# Interface mutations in a minibinder against a thioredoxin-like protein

The target was a thioredoxin-like fold domain-containing protein from the Terrabacteria group: MSEIIILTQPSCPNCDKLKMFFKFGLKGKYNDIIKEVSKYENEDIFRELINNYEITSTPAIIINDQVLKDTQPSKVKEFIQMWENQ

The starting minibinder had 91 residues: DERDAYLYSLAEILEIVLEDVKEEGEDPEEVIADVIEYLKDDLGLDEDEIVKVLKEFNRRTNGKFRDVFESVLEKHPDDFKDYILAVLEEA

A model of the two together, with the target as the first chain:
Amino acid sequence: MSEIIILTQPSCPNCDKLKMFFKFGLKGKYNDIIKEVSKYENEDIFRELINNYEITSTPAIIINDQVLKDTQPSKVKEFIQMWENQ
Amino acid sequence: DERDAYLYSLAEILEIVLEDVKEEGEDPEEVIADVIEYLKDDLGLDEDEIVKVLKEFNRRTNGKFRDVFESVLEKHPDDFKDYILAVLEEA
Repeated sequence: MSEIIILTQPSCPNCDKLKMFFKFGLKGKYNDIIKEVSKYENEDIFRELINNYEITSTPAIIINDQVLKDTQPSKVKEFIQMWENQ
Repeated sequence: DERDAYLYSLAEILEIVLEDVKEEGEDPEEVIADVIEYLKDDLGLDEDEIVKVLKEFNRRTNGKFRDVFESVLEKHPDDFKDYILAVLEEA
């Protein structure tokens, strides 16, 4: 089962924007498979993921071995659609 | 001014959401009610901050949804909603 991993941190306006988009823009369709990895709550896993995928800012989305670093709504929709068509 | 940029980015998301709702023929009133509750309860915005989000949303959408969110605020009134409505109507 695939997971949508969302890398976040506290006091992160774009993280709030992304979560709001998933909830209302995508109508909560993916809530059951979203795994939030917070910088300070999940420190070891967060650090492993940013190093493995060369991620430098939050938020970021990881599905399988693919990363989306630009989390604007249209980019998120496109990224998810590409994953679903595989 | 970072706080204002954050609030304006939330208005951008609300615009995207409501344009999709209208395009799909869903009830925008129910969606707006849910978003206002989310802004208050999940994001912890106060009345003044929600007013800023809604004013920017109204500006971005050229008033297309003004009657809808005013209807939402009037439906089950409380001090929180009454304040927001009064400030929005003040123009």

The site on the target was largely helical, with a hydrophobic patch of Met20, Phe21 and Phe24 bordered by Asp16 and several lysines. The binder faced it with helices 1 and 2 and their connecting loop. All structures and effects described here were predicted, and none was measured.

Each design was compared with its parent sequence, the best found up to that point. Residues belong to the binder unless assigned to the target.

## Helix 2 and the charged border

In the starting binder, Val17 and Asp34 lay against target Phe24, while Glu12 and Glu26 formed salt bridges with target Lys17 and Lys27, respectively. E12K+V17N+E26Q+D34Y was predicted to be strongly affinity-reducing. No reliable binding mode emerged, although placing lysine opposite lysine and a polar amide against an aromatic ring may both have been costly.

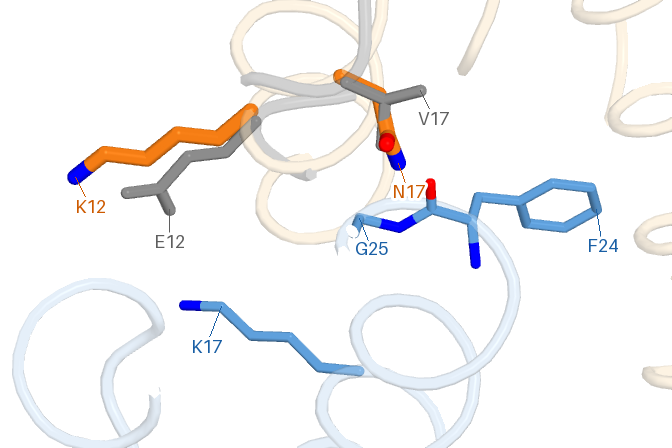
V17N and E12K overlaid on the parent pose near target Lys17 and Phe24, with old side chains gray, new ones orange and target residues blue. These views use one predicted model apiece and draw its polar contacts as dashes; the description keeps to bonds found in a majority of the models.

Y6H+L10I+D34S+Y38H replaced two tyrosines: Tyr6 touched target Pro13 and hydrogen-bonded to target Asp16, and Tyr38 covered target Met20, Lys23 and Phe24. Leu10 grazed target Met20, and Asp34 met target Phe24. Modelled binding deteriorated. Ile10 settled against target Met20, and His38 and Asp42 made polar contacts with target Lys23, but His6 lacked the hydrogen bond and Ser34 scarcely reached the target. The gains apparently fell short of the losses.

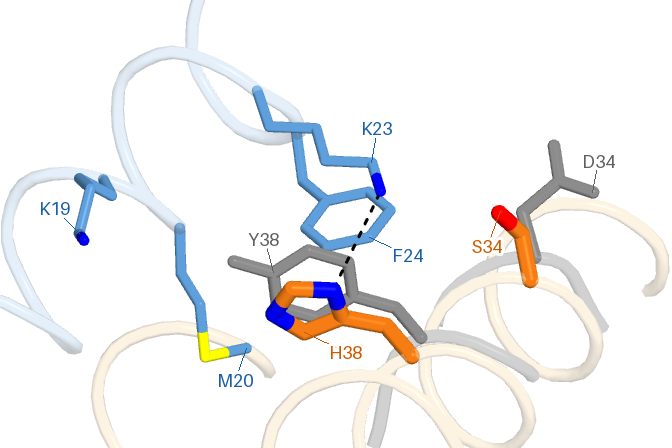
Y38H and D34S beside target Met20, Lys23 and Phe24.

Y38F+D42E removed the hydroxyl from the same Tyr38 and lengthened Asp42, which had no steady partner. Binding was expected to improve, and this design became the parent sequence. Phe38 kept the tyrosine's contacts and added target Lys19, with which Glu42 formed a salt bridge. A less polar ring and a longer acid plausibly suited the lysine's hydrocarbon stem and charged tip, though their contributions were not separated.

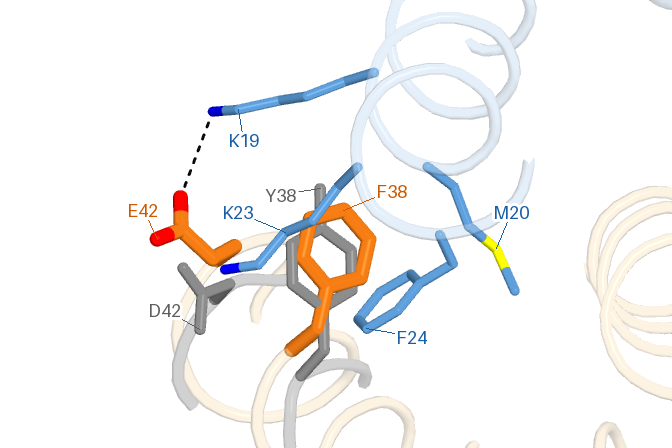
Y38F and D42E beside target Lys19, Met20, Lys23 and Phe24.

Asp20 now paired with target Lys27 and Glu42 with target Lys19, while Val35 and Phe38 shared target Phe24. Under D20N+V35W+F38L+E42Q, the computed interaction was heavily disfavoured. The binder could not be placed with confidence, perhaps because two acids were neutralised while the hydrophobic surface was reshaped.

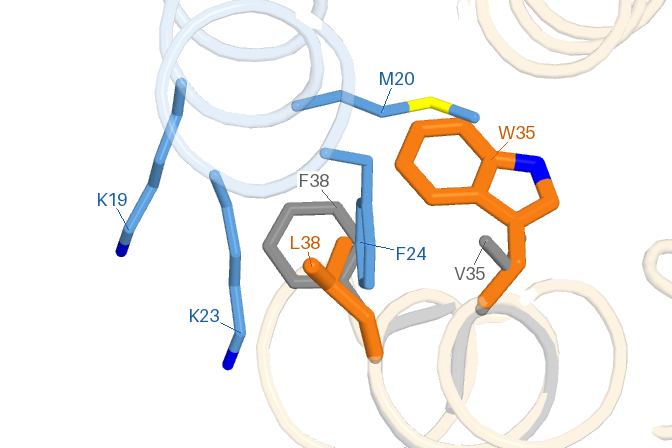
F38L and V35W overlaid on the parent pose near target Lys19, Met20, Lys23 and Phe24.

## Helix 1, the loop and neighbouring helix 2 positions

Y6H+S9W altered early helix 1, where Tyr6 engaged target Pro13 and Asp16, and Ser9 met target Lys17. Predicted binding was sharply down. His6 retained only target Pro13, and Trp9 found no new partner, while Leu10 lost its contact with target Lys17. Histidine was probably too short to replace the tyrosine, and tryptophan may have crowded its neighbours.

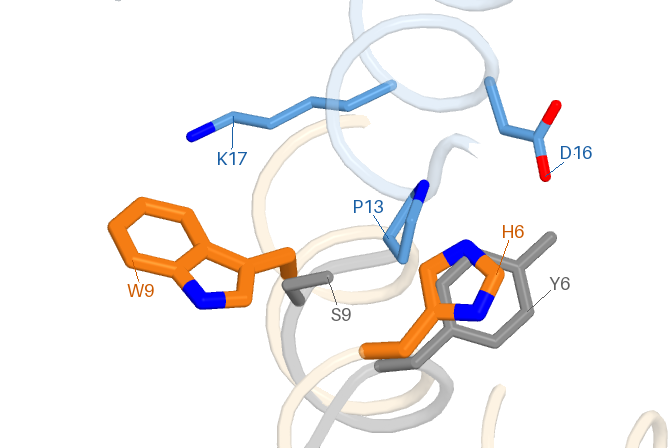
Y6H and S9W beside target Pro13, Asp16 and Lys17.

E26M+F38Y concerned the loop's salt bridge from Glu26 to target Lys27 and the Phe38 ring spanning target Lys19, Met20, Lys23 and Phe24. It hurt modelled binding. Met26 still touched target Lys27, but neither it nor Glu24 made a salt bridge there, and Tyr38 missed target Lys19. Looser engagement of both lysines was a likely cause.

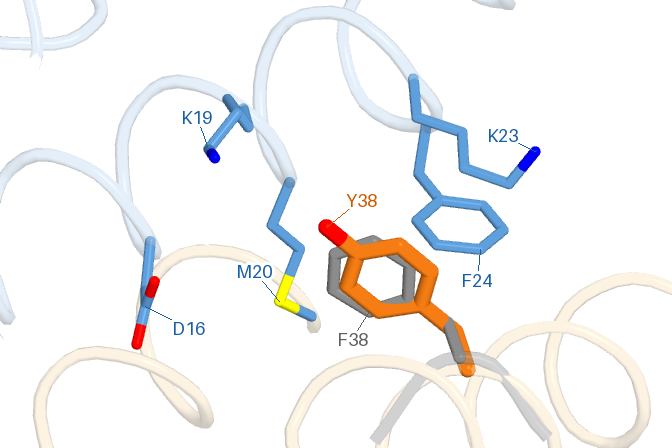
F38Y beside target Lys19, Met20, Lys23 and Phe24.

On helix 1, Ser9 touched target Lys17, Ile13 touched target Lys17, Met20, Phe21 and Pro73, and Val17 touched target Phe24. Lys81, on helix 5, had no lasting contact. S9G+I13V+V17I+K81E was predicted to be affinity-enhancing and became the parent sequence. Ile17 additionally reached target Met20, whereas Val13 gave up target Pro73, Gly9 made little contact and Glu81 stayed uninvolved. Shifting bulk from position 13 to 17 may have fitted the patch better.

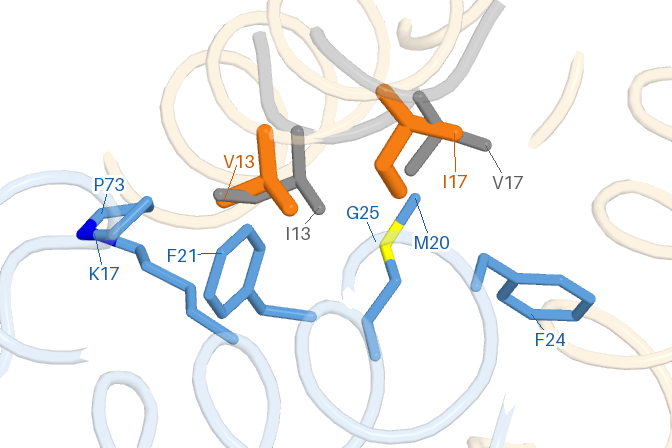
I13V and V17I beside target Met20, Phe21, Phe24 and Pro73.

Y6F+G9P+E24F+F38L changed the hydrogen-bond donor to target Asp16, the glycine near target Lys17, an acid paired with target Lys27 and the ring over target Met20 and Phe24. Binding was expected to be greatly diminished. No dependable complex was obtained, but losing polar partners and putting proline within a helix were plausible liabilities.

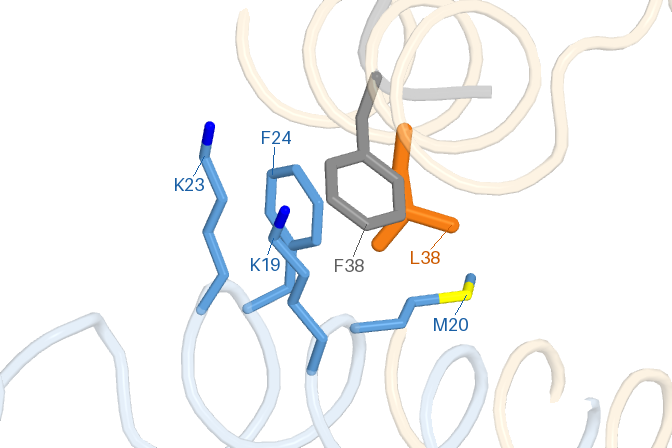
F38L overlaid on the parent pose near target Lys19, Met20, Lys23 and Phe24.

## The hydrophobic centre and its margins

In the parent sequence, Leu10 met target Lys17, Val13 met target Lys17, Met20 and Phe21, Leu14 met target Met20, and Glu42 bridged target Lys19 and Lys23. Under L10V+V13Y+L14M+E42V, the modelled interaction was strongly disfavoured. Val10 shifted to target Met20, which Met14 hardly reached, Tyr13 added target Pro73, and Val42 disengaged. The missing salt bridges or crowding by tyrosine could have been responsible.

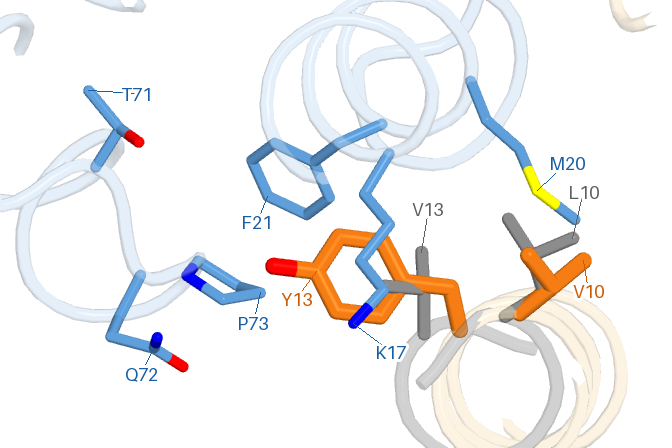
V13Y and L10V beside target Lys17, Met20, Phe21 and Pro73.

Asp20 by now only brushed target Lys77, while Glu26 paired with target Lys27. For D20L+E26D, predicted binding was up, and the design became the parent sequence. Leu20 rested on target Phe21 and Gly25, and the shorter Asp26 preserved the salt bridge. Exchanging an underused acid for a hydrophobic side chain probably extended coverage of the patch, although neither mutation was tested alone.

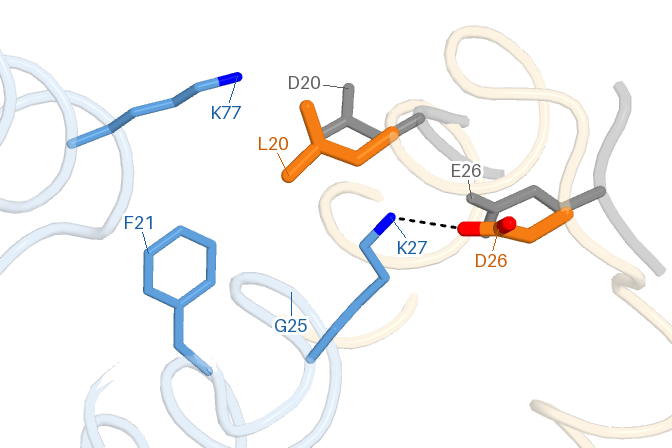
D20L and E26D beside target Phe21, Gly25, Lys27 and Lys77.

D26S+F38D removed that loop acid opposite target Lys27, together with the broadly contacting ring of helix 2. It weakened computed binding. Ser26 hydrogen-bonded to target Lys27, and Asp38 gained a salt bridge with target Lys23 but lost target Lys19 and Met20. The new polar contacts seemed insufficient to replace the former charge pair and aromatic packing.

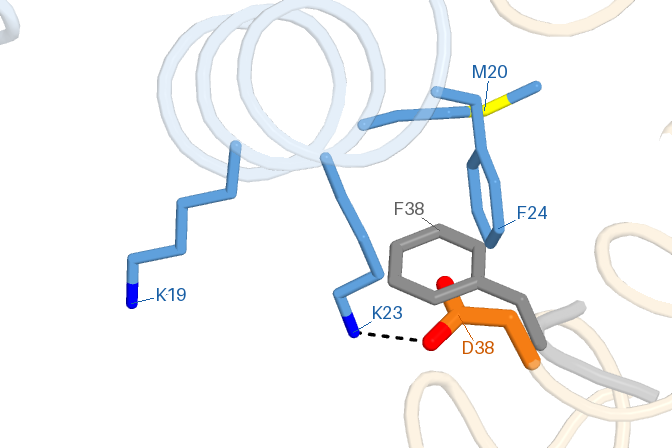
F38D beside target Lys19, Met20, Lys23 and Phe24.

Ile17 spanned target Met20, Phe21, Phe24 and Gly25, with Leu20 also covering target Phe21 and Gly25. I17F+L20V was predicted to be markedly affinity-reducing. Phe17 kept only target Phe24, and Val20 lay against target Lys27 instead. Since both replacements were hydrophobic, shape appeared to matter here as well.

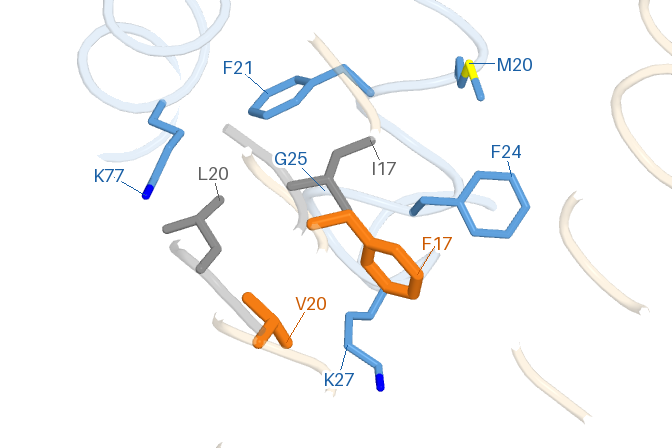
I17F and L20V beside target Phe21, Phe24, Gly25 and Lys27.

L10D+V13I changed two neighbours of target Lys17, of which Val13 also touched target Met20 and Phe21. Modelled binding deteriorated severely, leaving no trustworthy pose. Isoleucine had been accommodated at position 13 earlier, so burying a charge at position 10 was the likelier cause.

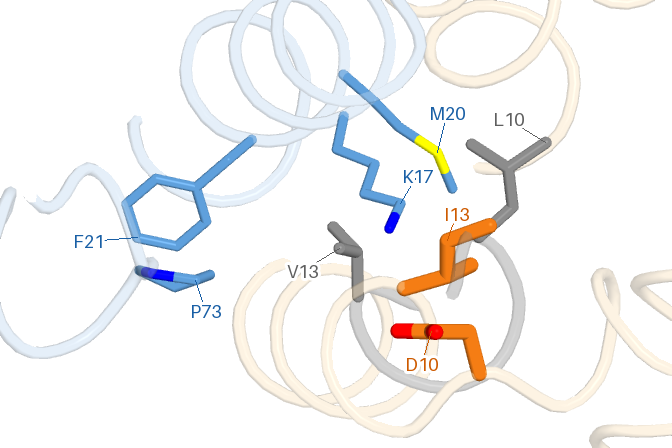
V13I and L10D overlaid on the parent pose near target Lys17, Met20 and Phe21.

## The helix 2 face and adjoining contacts

Val35 lay against target Phe24, and Glu42 paired with target Lys23. Given V35E+E42L, binding was expected to be much diminished. Glu35 sat against target Met20 and Phe24, Leu42 found no stable partner, and helix 1 lost several contacts. A charge had in effect moved from the lysine border into the hydrophobic patch, where shedding its water was probably costly.

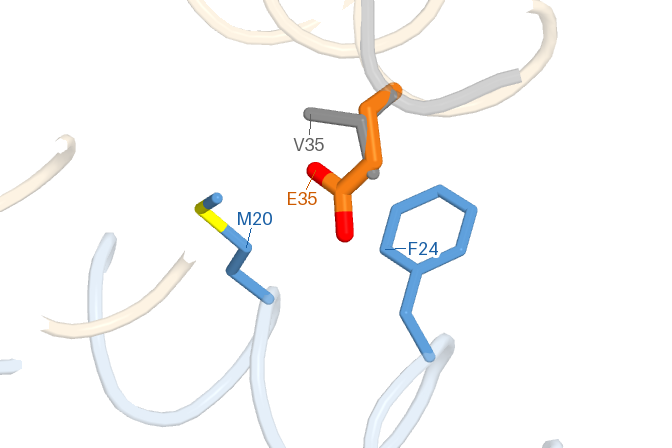
V35E beside target Met20 and Phe24.

L10N+F38Y added polarity at Leu10, against target Lys17, and at Phe38, whose contacts included target Lys19. The computed interaction was strongly disfavoured. Asn10 only skimmed the target, Tyr38 again missed target Lys19, and Val13 and Leu14 lost target Phe21 and Met20, respectively. This suggested looser packing along both helices.

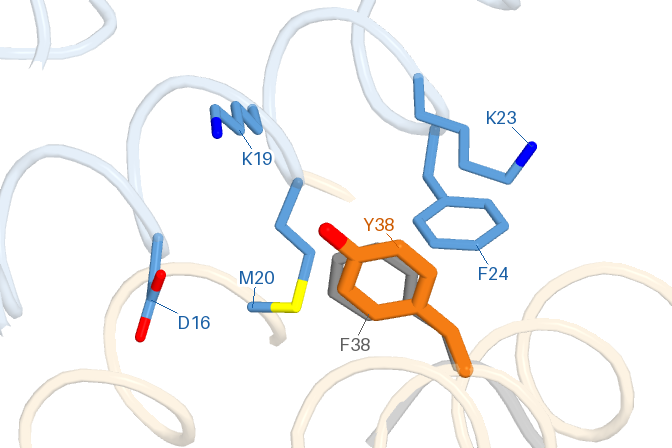
F38Y beside target Asp16, Lys19, Met20, Lys23 and Phe24.

Leu20 covered target Phe21 and Gly25, and Leu43 touched target Asp16. For L20M+L43A, predicted binding was down. Met20 kept the leucine's contacts and added target Lys77, but Ala43 scarcely reached target Asp16, while Leu14 lost target Met20 and Phe38 lost target Lys23. Shortening position 43 may have removed support for nearby packing, though methionine's flexibility could also have contributed.

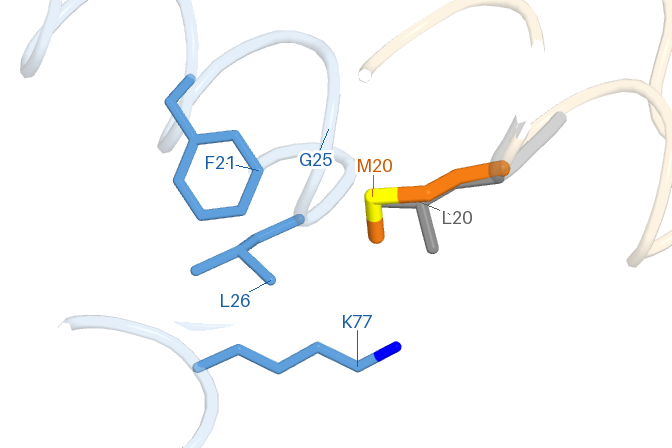
L20M beside target Phe21, Gly25 and Lys77.

## The interface as a whole

The best design carried S9G+I13V+V17I+D20L+E26D+Y38F+D42E+K81E, had a confidently modelled interface and was predicted to bind far better than the starting binder: DERDAYLYGLAEVLEIILELVKEEGDDPEEVIADVIEFLKDELGLDEDEIVKVLKEFNRRTNGKFRDVFESVLEKHPDDFEDYILAVLEEA

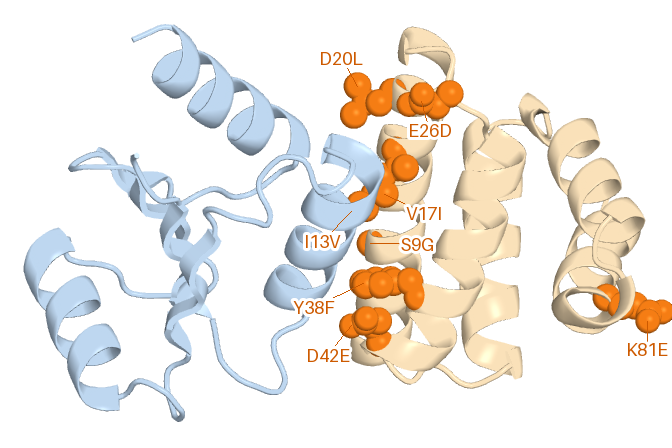
The final complex, with the target pale blue, the binder pale orange and side chains differing from the start as orange spheres.

The predictions favoured an aliphatic surface on helix 1, made of Leu10, Val13, Leu14, Ile17 and Leu20, over target Lys17, Met20, Phe21, Phe24 and Gly25. On helix 2, they favoured Val35, phenylalanine at position 38 and Leu43. Around this centre, the preferred designs kept Tyr6 hydrogen-bonded to target Asp16, acids at positions 24 and 26 facing target Lys27, and Glu42 within reach of target Lys19 or Lys23.

Because mutations always came in groups, these preferences remained inferences. Within that limit, the predictions argued against polar residues at positions 10 and 35, aromatic bulk at 9, 13, 17 and 35, replacement of Tyr6 or Phe38, shortening of Leu43, and removal of the acids at 24, 26 and 42.